# Reading an antibody interface with a bacterial type III effector

The target is a bacterial type III effector, or possibly one domain of it: MPITTFINKVKTNQSVSFDDTMHIINEHYQYTPTTFSNGLGDNSVTNAAGSNEGSCKIFAFAQLNQLDQQHTLNLFGDFYHQDVLNDPDGNDHQNIRNFMQYGWEGIQFSETNSLRLK

The starting binder is an antibody Fv: VH: QVQLQQSGPRLVRPSQTLSLTCAISGDSVTSKSAIWSWIRQSPSRGLEWLGRTFLRSKWNNDYAVSVKSRITVNPDTSRNQFTLQLNSVTPEDTALYYCARIPLMMVDNTQPPEFYWGQGTLVTVSS VL: QSALTQPASVSGSPGQSITISCTGTSSDDVGMDFVNWYQQHPDKAPKVLLYEVSKRLSGVSSRFSGSKSGNTASLTISGLQAEDQADYHCSSSTSSNTYVFGGGTKLTVL

The predicted pose of the binder on its target:
Amino acid sequence: MPITTFINKVKTNQSVSFDDTMHIINEHYQYTPTTFSNGLGDNSVTNAAGSNEGSCKIFAFAQLNQLDQQHTLNLFGDFYHQDVLNDPDGNDHQNIRNFMQYGWEGIQFSETNSLRLK
Amino acid sequence: QVQLQQSGPRLVRPSQTLSLTCAISGDSVTSKSAIWSWIRQSPSRGLEWLGRTFLRSKWNNDYAVSVKSRITVNPDTSRNQFTLQLNSVTPEDTALYYCARIPLMMVDNTQPPEFYWGQGTLVTVSS
Amino acid sequence: QSALTQPASVSGSPGQSITISCTGTSSDDVGMDFVNWYQQHPDKAPKVLLYEVSKRLSGVSSRFSGSKSGNTASLTISGLQAEDQADYHCSSSTSSNTYVFGGGTKLTVL
């Protein structure tokens, strides 16, 4: 599936799975592990390069394709729609929960080349 | 240490229901990091995935197309086990049946994935 | 038939390297980014060696490595040993939330 077709699905609020998102990213991009932070102030989480690669890929992909906060959350599929939304007091999926709260203002990559088109 | 212990009949007559149980120790069937699966193996078909059950916000089930009309996989939280029911069996359902714990794919995971298989139950379907 | 195709058999001598392929029938139907590899000795349950194409489970020898090119995943066993003689299976998820196994490959160590 072309990137533009997938982005249009997401922007029109069609359902996508986490596996769909990973497939599109892995098919079209060369990934380089990158350190990034998520959140603001005392609640900020630092993700070391090579850890939490699902979130790293999703935030890098969404940033490159200029997706807003809600469309970016939808890229996580059922990890967002079920695990997080149906358990608002939970302590799992901290990268999703922080992004819900702080949005793009809380995302900072150490390098700007986590994903490069193939 | 997680262990999966299978139980159930080894001989089932055609047209009857094959029922198998997989008892879990060292983990909970309600684990949010696990998928509870049934797989069978025969000389003619090799390994064949049958179905799964797993808990996210609710219980989810997925089944192989080849058996979807006849299969049910259920968790049993009170006994910490999960079961296979395969209706209307024929001799073609003769196989070595395994239960398995397969890790649920996670976005962010700091723990290594954990795979466990039961010991296997050879089920013969014949008159 | 299976959506994942493996050679029926491969053979090698001790100390050599061998490669077992696992080819999807279509990239949209089978997720080749999530291929697992299993080793199965006679009368034993399968044991996972690799997950997500190339990631080794703890305790699995570095002689086992995995890769992917296009629609084909590969398991490579270097420094072949007699105990490597076994059946090898690949598996992956499908776009319809099911799983499939390859037909299996019998490795003979001569």

Numbering is sequential along each chain, and binder residues are marked heavy or light. Structures and binding effects alike are computed, with no experimental measurements behind them.

The site combines helices and loops. In CDR-H3, heavy V107 sits among target F18, G54, F76 and F79, while heavy D108 hydrogen-bonds to target S55 and N95. CDR-H2 meets the helical surface around target Q82 and D83, and CDR-L1 reaches target H23. Each step mutates the best design so far and is compared with it.

## 1. What does light D33N do?

Light D33N is predicted to be deleterious. The CDR-L1 aspartate hydrogen-bonds to target H23, whereas the asparagine variant has no reliable modelled pose. Asparagine keeps the shape but loses the negative charge, which suggests that charge matters beside this histidine.

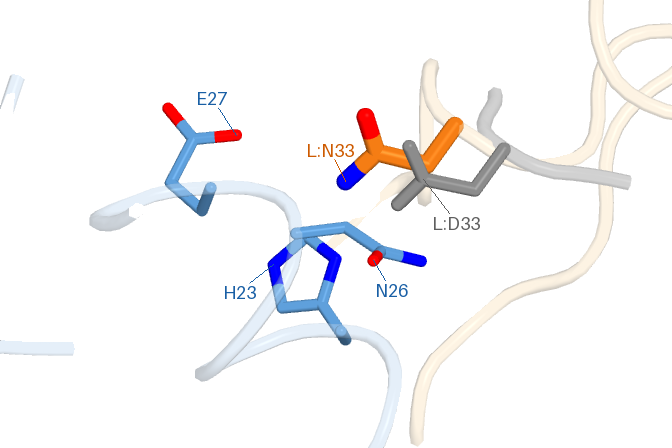
Light D33N is shown with target H23, N26 and E27, with the old side chain gray, the new one orange and target residues blue. Throughout, dashed lines are the polar contacts of just the one model drawn; only those that persist from model to model count as bonds in the text.

## 2. How does heavy M105W fare?

The prediction for heavy M105W is deleterious. This CDR-H3 methionine rests against target F18, and with tryptophan the antibody's placement becomes uncertain. A flexible chain may fit against the phenylalanine where a rigid double ring cannot.

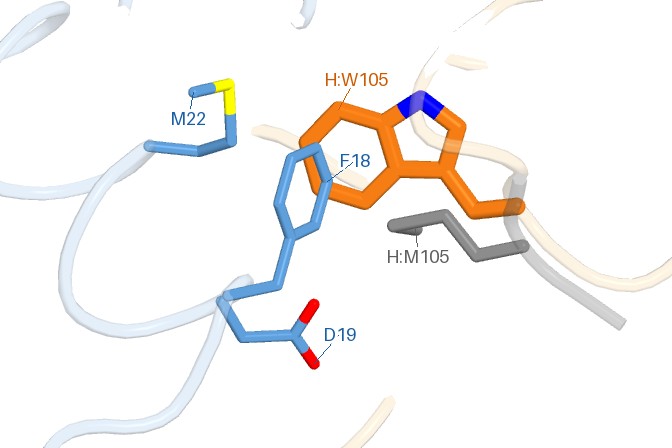
Heavy M105W appears with target F18, D19 and M22.

## 3. What happens with heavy M106D?

Heavy M106D is predicted to be deleterious. The methionine, also in CDR-H3, only grazes target F79 and H93, and the variant gives no dependable structure to inspect. Such faint contacts explain little, though placing a charge near a hydrophobic ring may be costly.

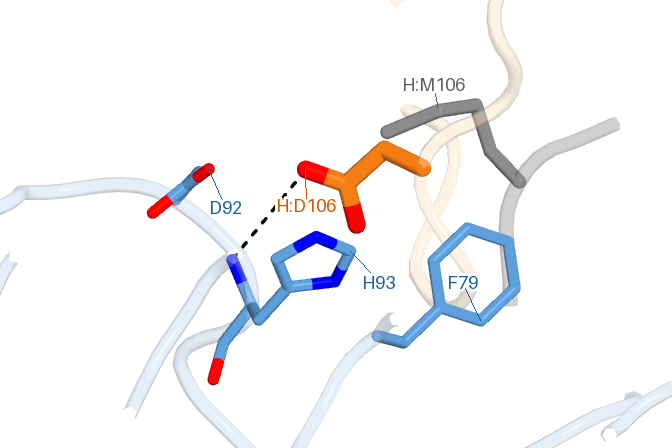
Heavy M106D is drawn with target F79, D92 and H93.

## 4. What is the effect of heavy D108E?

A deleterious effect is predicted for heavy D108E. The CDR-H3 aspartate lies against target N52 and hydrogen-bonds to target S55, through both backbone and side chain, and to target N95. The glutamate variant cannot be placed with confidence. Since the charge is unchanged, the extra carbon probably pushes the carboxylate beyond its partners.

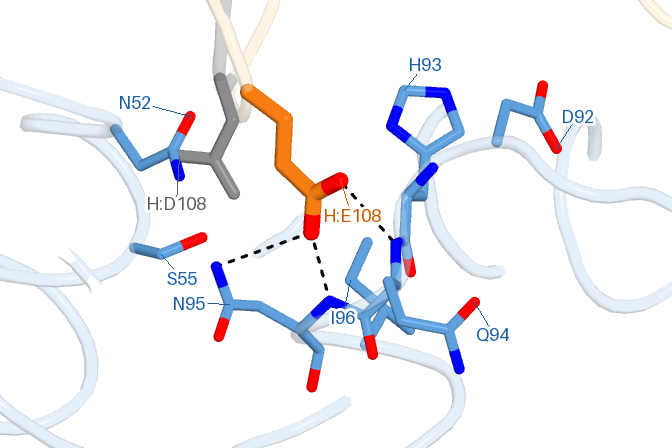
Heavy D108E is shown with target residues including N52, S55 and N95.

## 5. How does heavy N109D compare?

Heavy N109D is predicted to be beneficial, and it is carried forward. The CDR-H3 asparagine only brushes target N52, in a loop. Aspartate hydrogen-bonds to that residue's backbone, while its own backbone bonds to the target side chain. A carboxylate is a strong hydrogen-bond acceptor, which may help secure this reciprocal pairing.

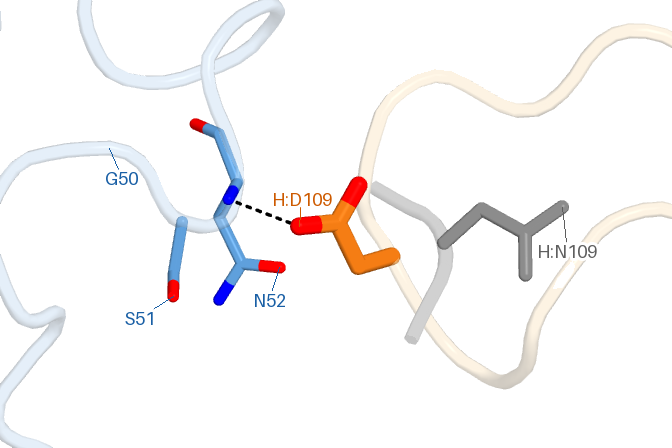
Heavy N109D appears with target G50, S51 and N52.

## 6. What follows from light F34T?

Light F34T is predicted to be deleterious. The CDR-L1 phenylalanine leans on target D19 and M22, while threonine makes no lasting contact. The smaller side chain seems unable to reach the helix and cover the target's hydrophobic methionine.

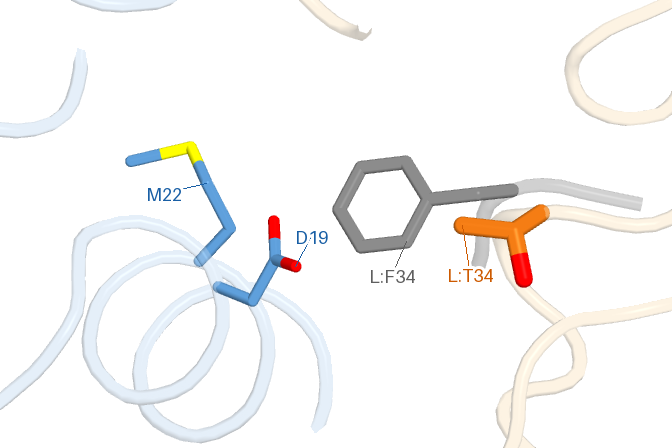
Light F34T is drawn with target D19 and M22.

## 7. What does light D33Y do?

For light D33Y, the prediction is strongly deleterious. In the best design so far, this aspartate sits against target N26; with tyrosine, no trustworthy pose emerges. Added bulk, lost charge or both could be responsible.

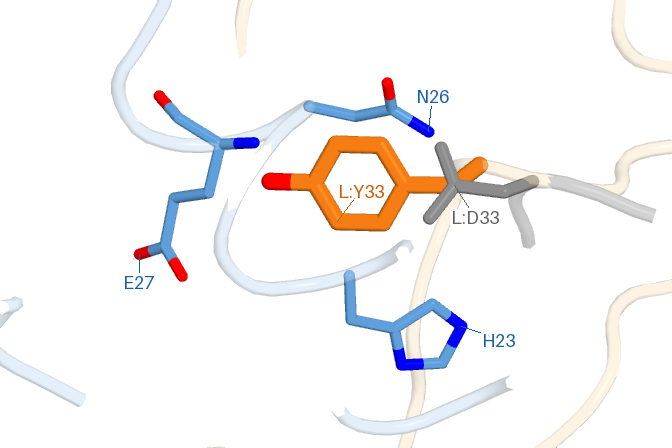
Light D33Y is shown with target H23, N26 and E27.

## 8. How does heavy D109Q fare?

Heavy D109Q is predicted to be deleterious, so the aspartate stays. Its hydrogen bonds with target N52 disappear, and glutamine finds no consistent partner. Both neutral amides tried here rank below aspartate, suggesting that this target loop prefers a short, charged acceptor.

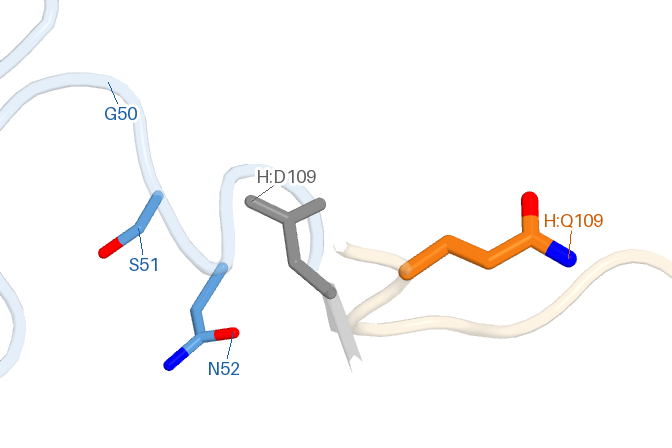
Heavy D109Q appears with target G50, S51 and N52.

## 9. What happens with heavy V107I?

A strongly deleterious effect is predicted for heavy V107I. Valine nestles among target F18, G54, F76 and F79, and its backbone hydrogen-bonds to that of target G54. With isoleucine the complex is not reliably modelled. The mutation adds just one carbon, so this aromatic pocket probably has little room to spare.

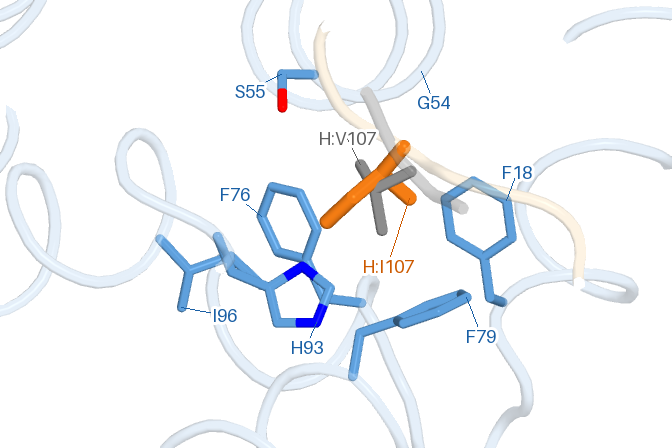
Heavy V107I is drawn with target residues including F18, G54, F76 and F79.

## 10. How does light D33N behave alongside heavy D109?

In this background, light D33N is predicted to be strongly deleterious. The aspartate contacts target N26, and replacing it again leaves the binding pose uncertain. Because even a residue of similar size fares poorly, lost charge is the simplest explanation covering steps 1, 7 and 10.

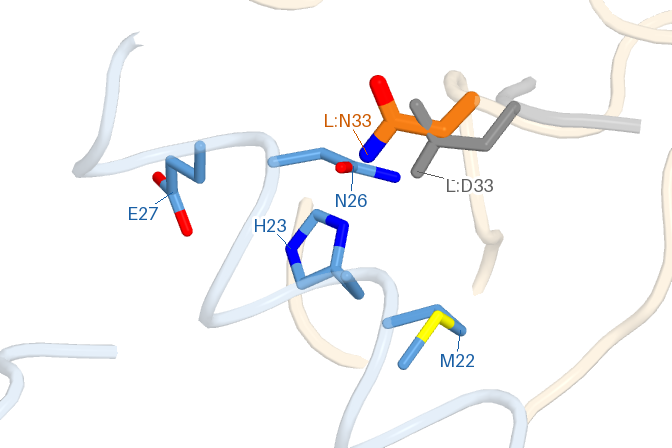
Light D33N is shown with target M22, H23, N26 and E27.

## 11. What is the effect of heavy R56K?

Heavy R56K is predicted to be strongly deleterious. The CDR-H2 arginine lies along target D78 and F79 and forms a salt bridge with target D83. Lysine keeps the positive charge, yet gives no dependable pose. Arginine's longer reach and flat guanidinium group may be what suit this mixed acidic and aromatic surface.

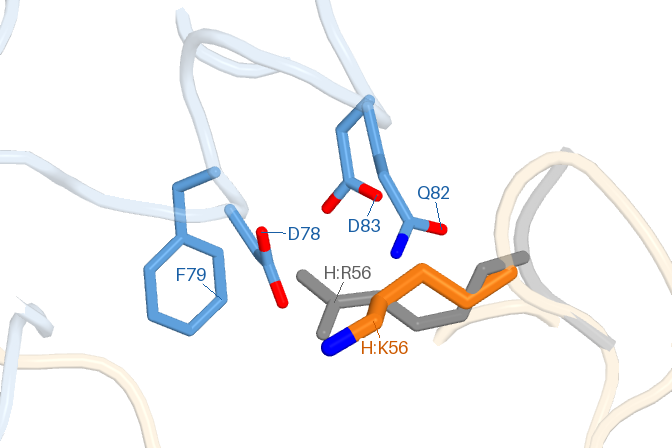
Heavy R56K is laid onto the earlier design's pose, with target D78, F79, Q82 and D83.

## 12. What follows from heavy D108L?

The prediction for heavy D108L is strongly deleterious. Leucine's side chain cannot make the aspartate's hydrogen bonds to target S55 and N95, and the variant's placement is unresolved. Together with step 4, this suggests that the position needs both polarity and a short reach.

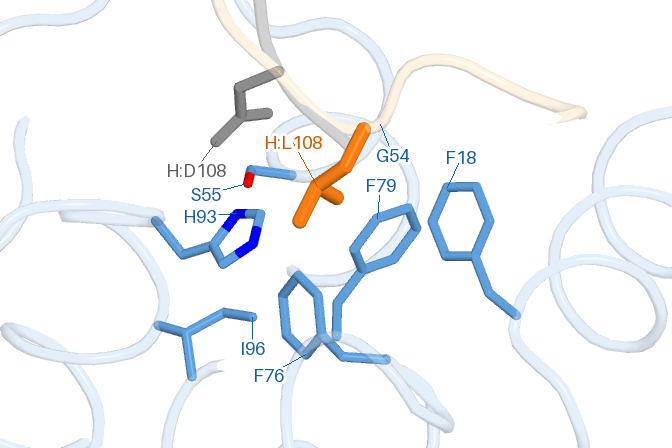
Heavy D108L appears with target residues including G54, S55 and H93.

## 13. What does light G31R do?

Light G31R is predicted to be strongly beneficial, and it joins heavy N109D in the best design so far. The CDR-L1 glycine has no persistent contact with the target. Arginine rests against target D19 and H23 and forms salt bridges with target D19 and D20, so the gain plausibly comes from bringing a positive charge to an acidic stretch of helix.

Other contacts appear too: heavy L104 and M106 settle against target F79, and light D33 against target H23. The new anchor may help seat the wider interface.

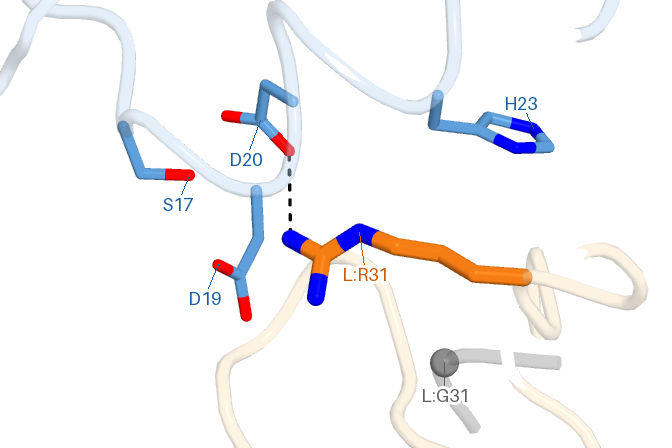
Light G31R is drawn with target S17, D19, D20 and H23.

## 14. How does heavy R56Y compare?

Heavy R56Y is predicted to be strongly deleterious. At this stage the arginine touches target Q82 and keeps its salt bridge with target D83. Tyrosine lies against target D78, F79 and D83, hydrogen-bonding to the backbones of the first two and the side chain of the last.

However, the salt bridge is gone, the pose shifts, and neighbouring heavy S57 loses its hydrogen bonds to target Q82 and N86, along with its packing against the latter. The new contacts apparently do not repay those losses. As in step 11, arginine's combination of charge and shape seems to matter.

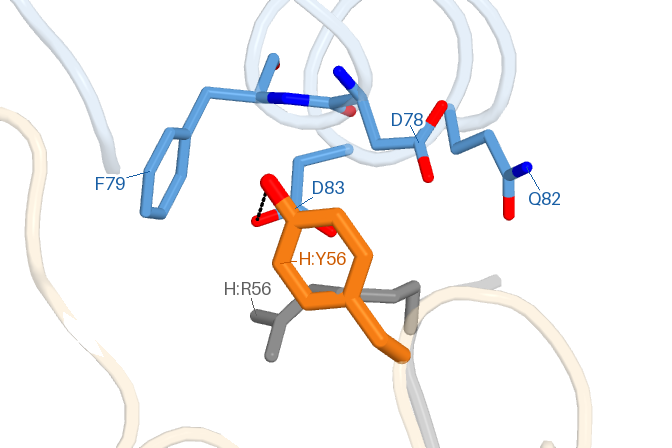
Heavy R56Y is shown with target D78, F79, Q82 and D83.

## 15. What happens with heavy V107P?

Heavy V107P is predicted to be beneficial, and it is kept. Proline preserves valine's packing against target F18, G54, F76 and F79, and the backbone-to-backbone hydrogen bonding now includes target S55 as well as G54. Its compact ring may stiffen the loop without the crowding suspected for isoleucine.

Nearby, heavy D108 gains packing against target N95 but loses its bond to the backbone of target S55. Light K55, in CDR-L2, forms a salt bridge with target E53. Light R31 moves its packing from target D19 to D20, and light F34 also leaves target D19. The benefit may reflect this whole adjustment.

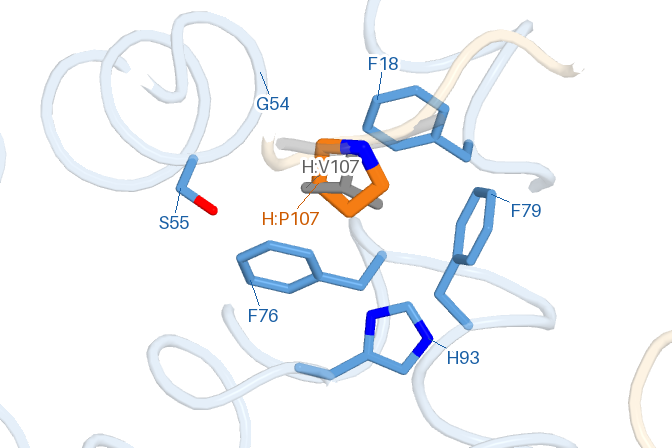
Heavy V107P appears with target F18, G54, S55, F76, F79 and H93.

## Which design ranks highest?

The best design carries heavy V107P + heavy N109D + light G31R. Together these mutations are predicted to be strongly beneficial relative to the start, and the interface is modelled with confidence.

Its sequence is: VH: QVQLQQSGPRLVRPSQTLSLTCAISGDSVTSKSAIWSWIRQSPSRGLEWLGRTFLRSKWNNDYAVSVKSRITVNPDTSRNQFTLQLNSVTPEDTALYYCARIPLMMPDDTQPPEFYWGQGTLVTVSS VL: QSALTQPASVSGSPGQSITISCTGTSSDDVRMDFVNWYQQHPDKAPKVLLYEVSKRLSGVSSRFSGSKSGNTASLTISGLQAEDQADYHCSSSTSSNTYVFGGGTKLTVL

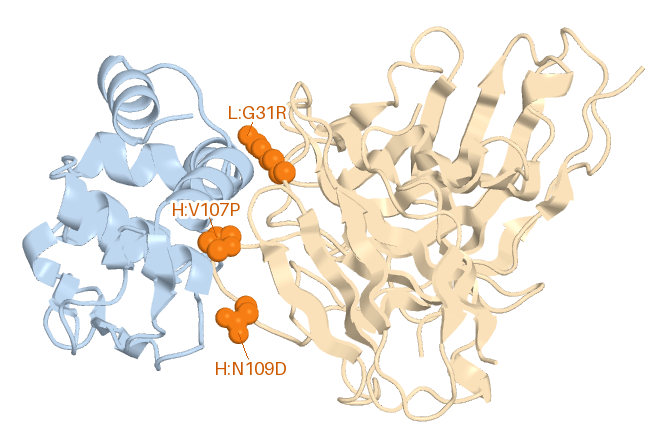
The whole final complex shows the target in pale blue and the binder in pale orange, with side chains that differ from the start as orange spheres.

## What does this target want from a binder?

At the centre, the predictions favor a compact nonpolar residue at heavy 107 for the pocket of target F18, F76 and F79, with proline ahead of valine. Flexible methionines at heavy 105 and 106 suit the adjoining surface. Short aspartates at heavy 108 and 109 match the hydrogen-bonding groups of target N52, S55 and N95.

Around that centre, they favor arginine at heavy 56 for target D83, and at light 31 for the acidic patch at target D19 and D20. They also favor aspartate at light 33, beside target H23 and N26, and phenylalanine at light 34, against target M22.

The predictions argue against adding bulk at heavy 105 or 107, putting an acid at heavy 106, shrinking light 34, or removing the charge at light 33 or heavy 56, 108 or 109. Even conservative swaps, such as lysine at heavy 56, isoleucine at heavy 107 and glutamate at heavy 108, are disfavored, so side-chain length and shape appear to count alongside chemical class.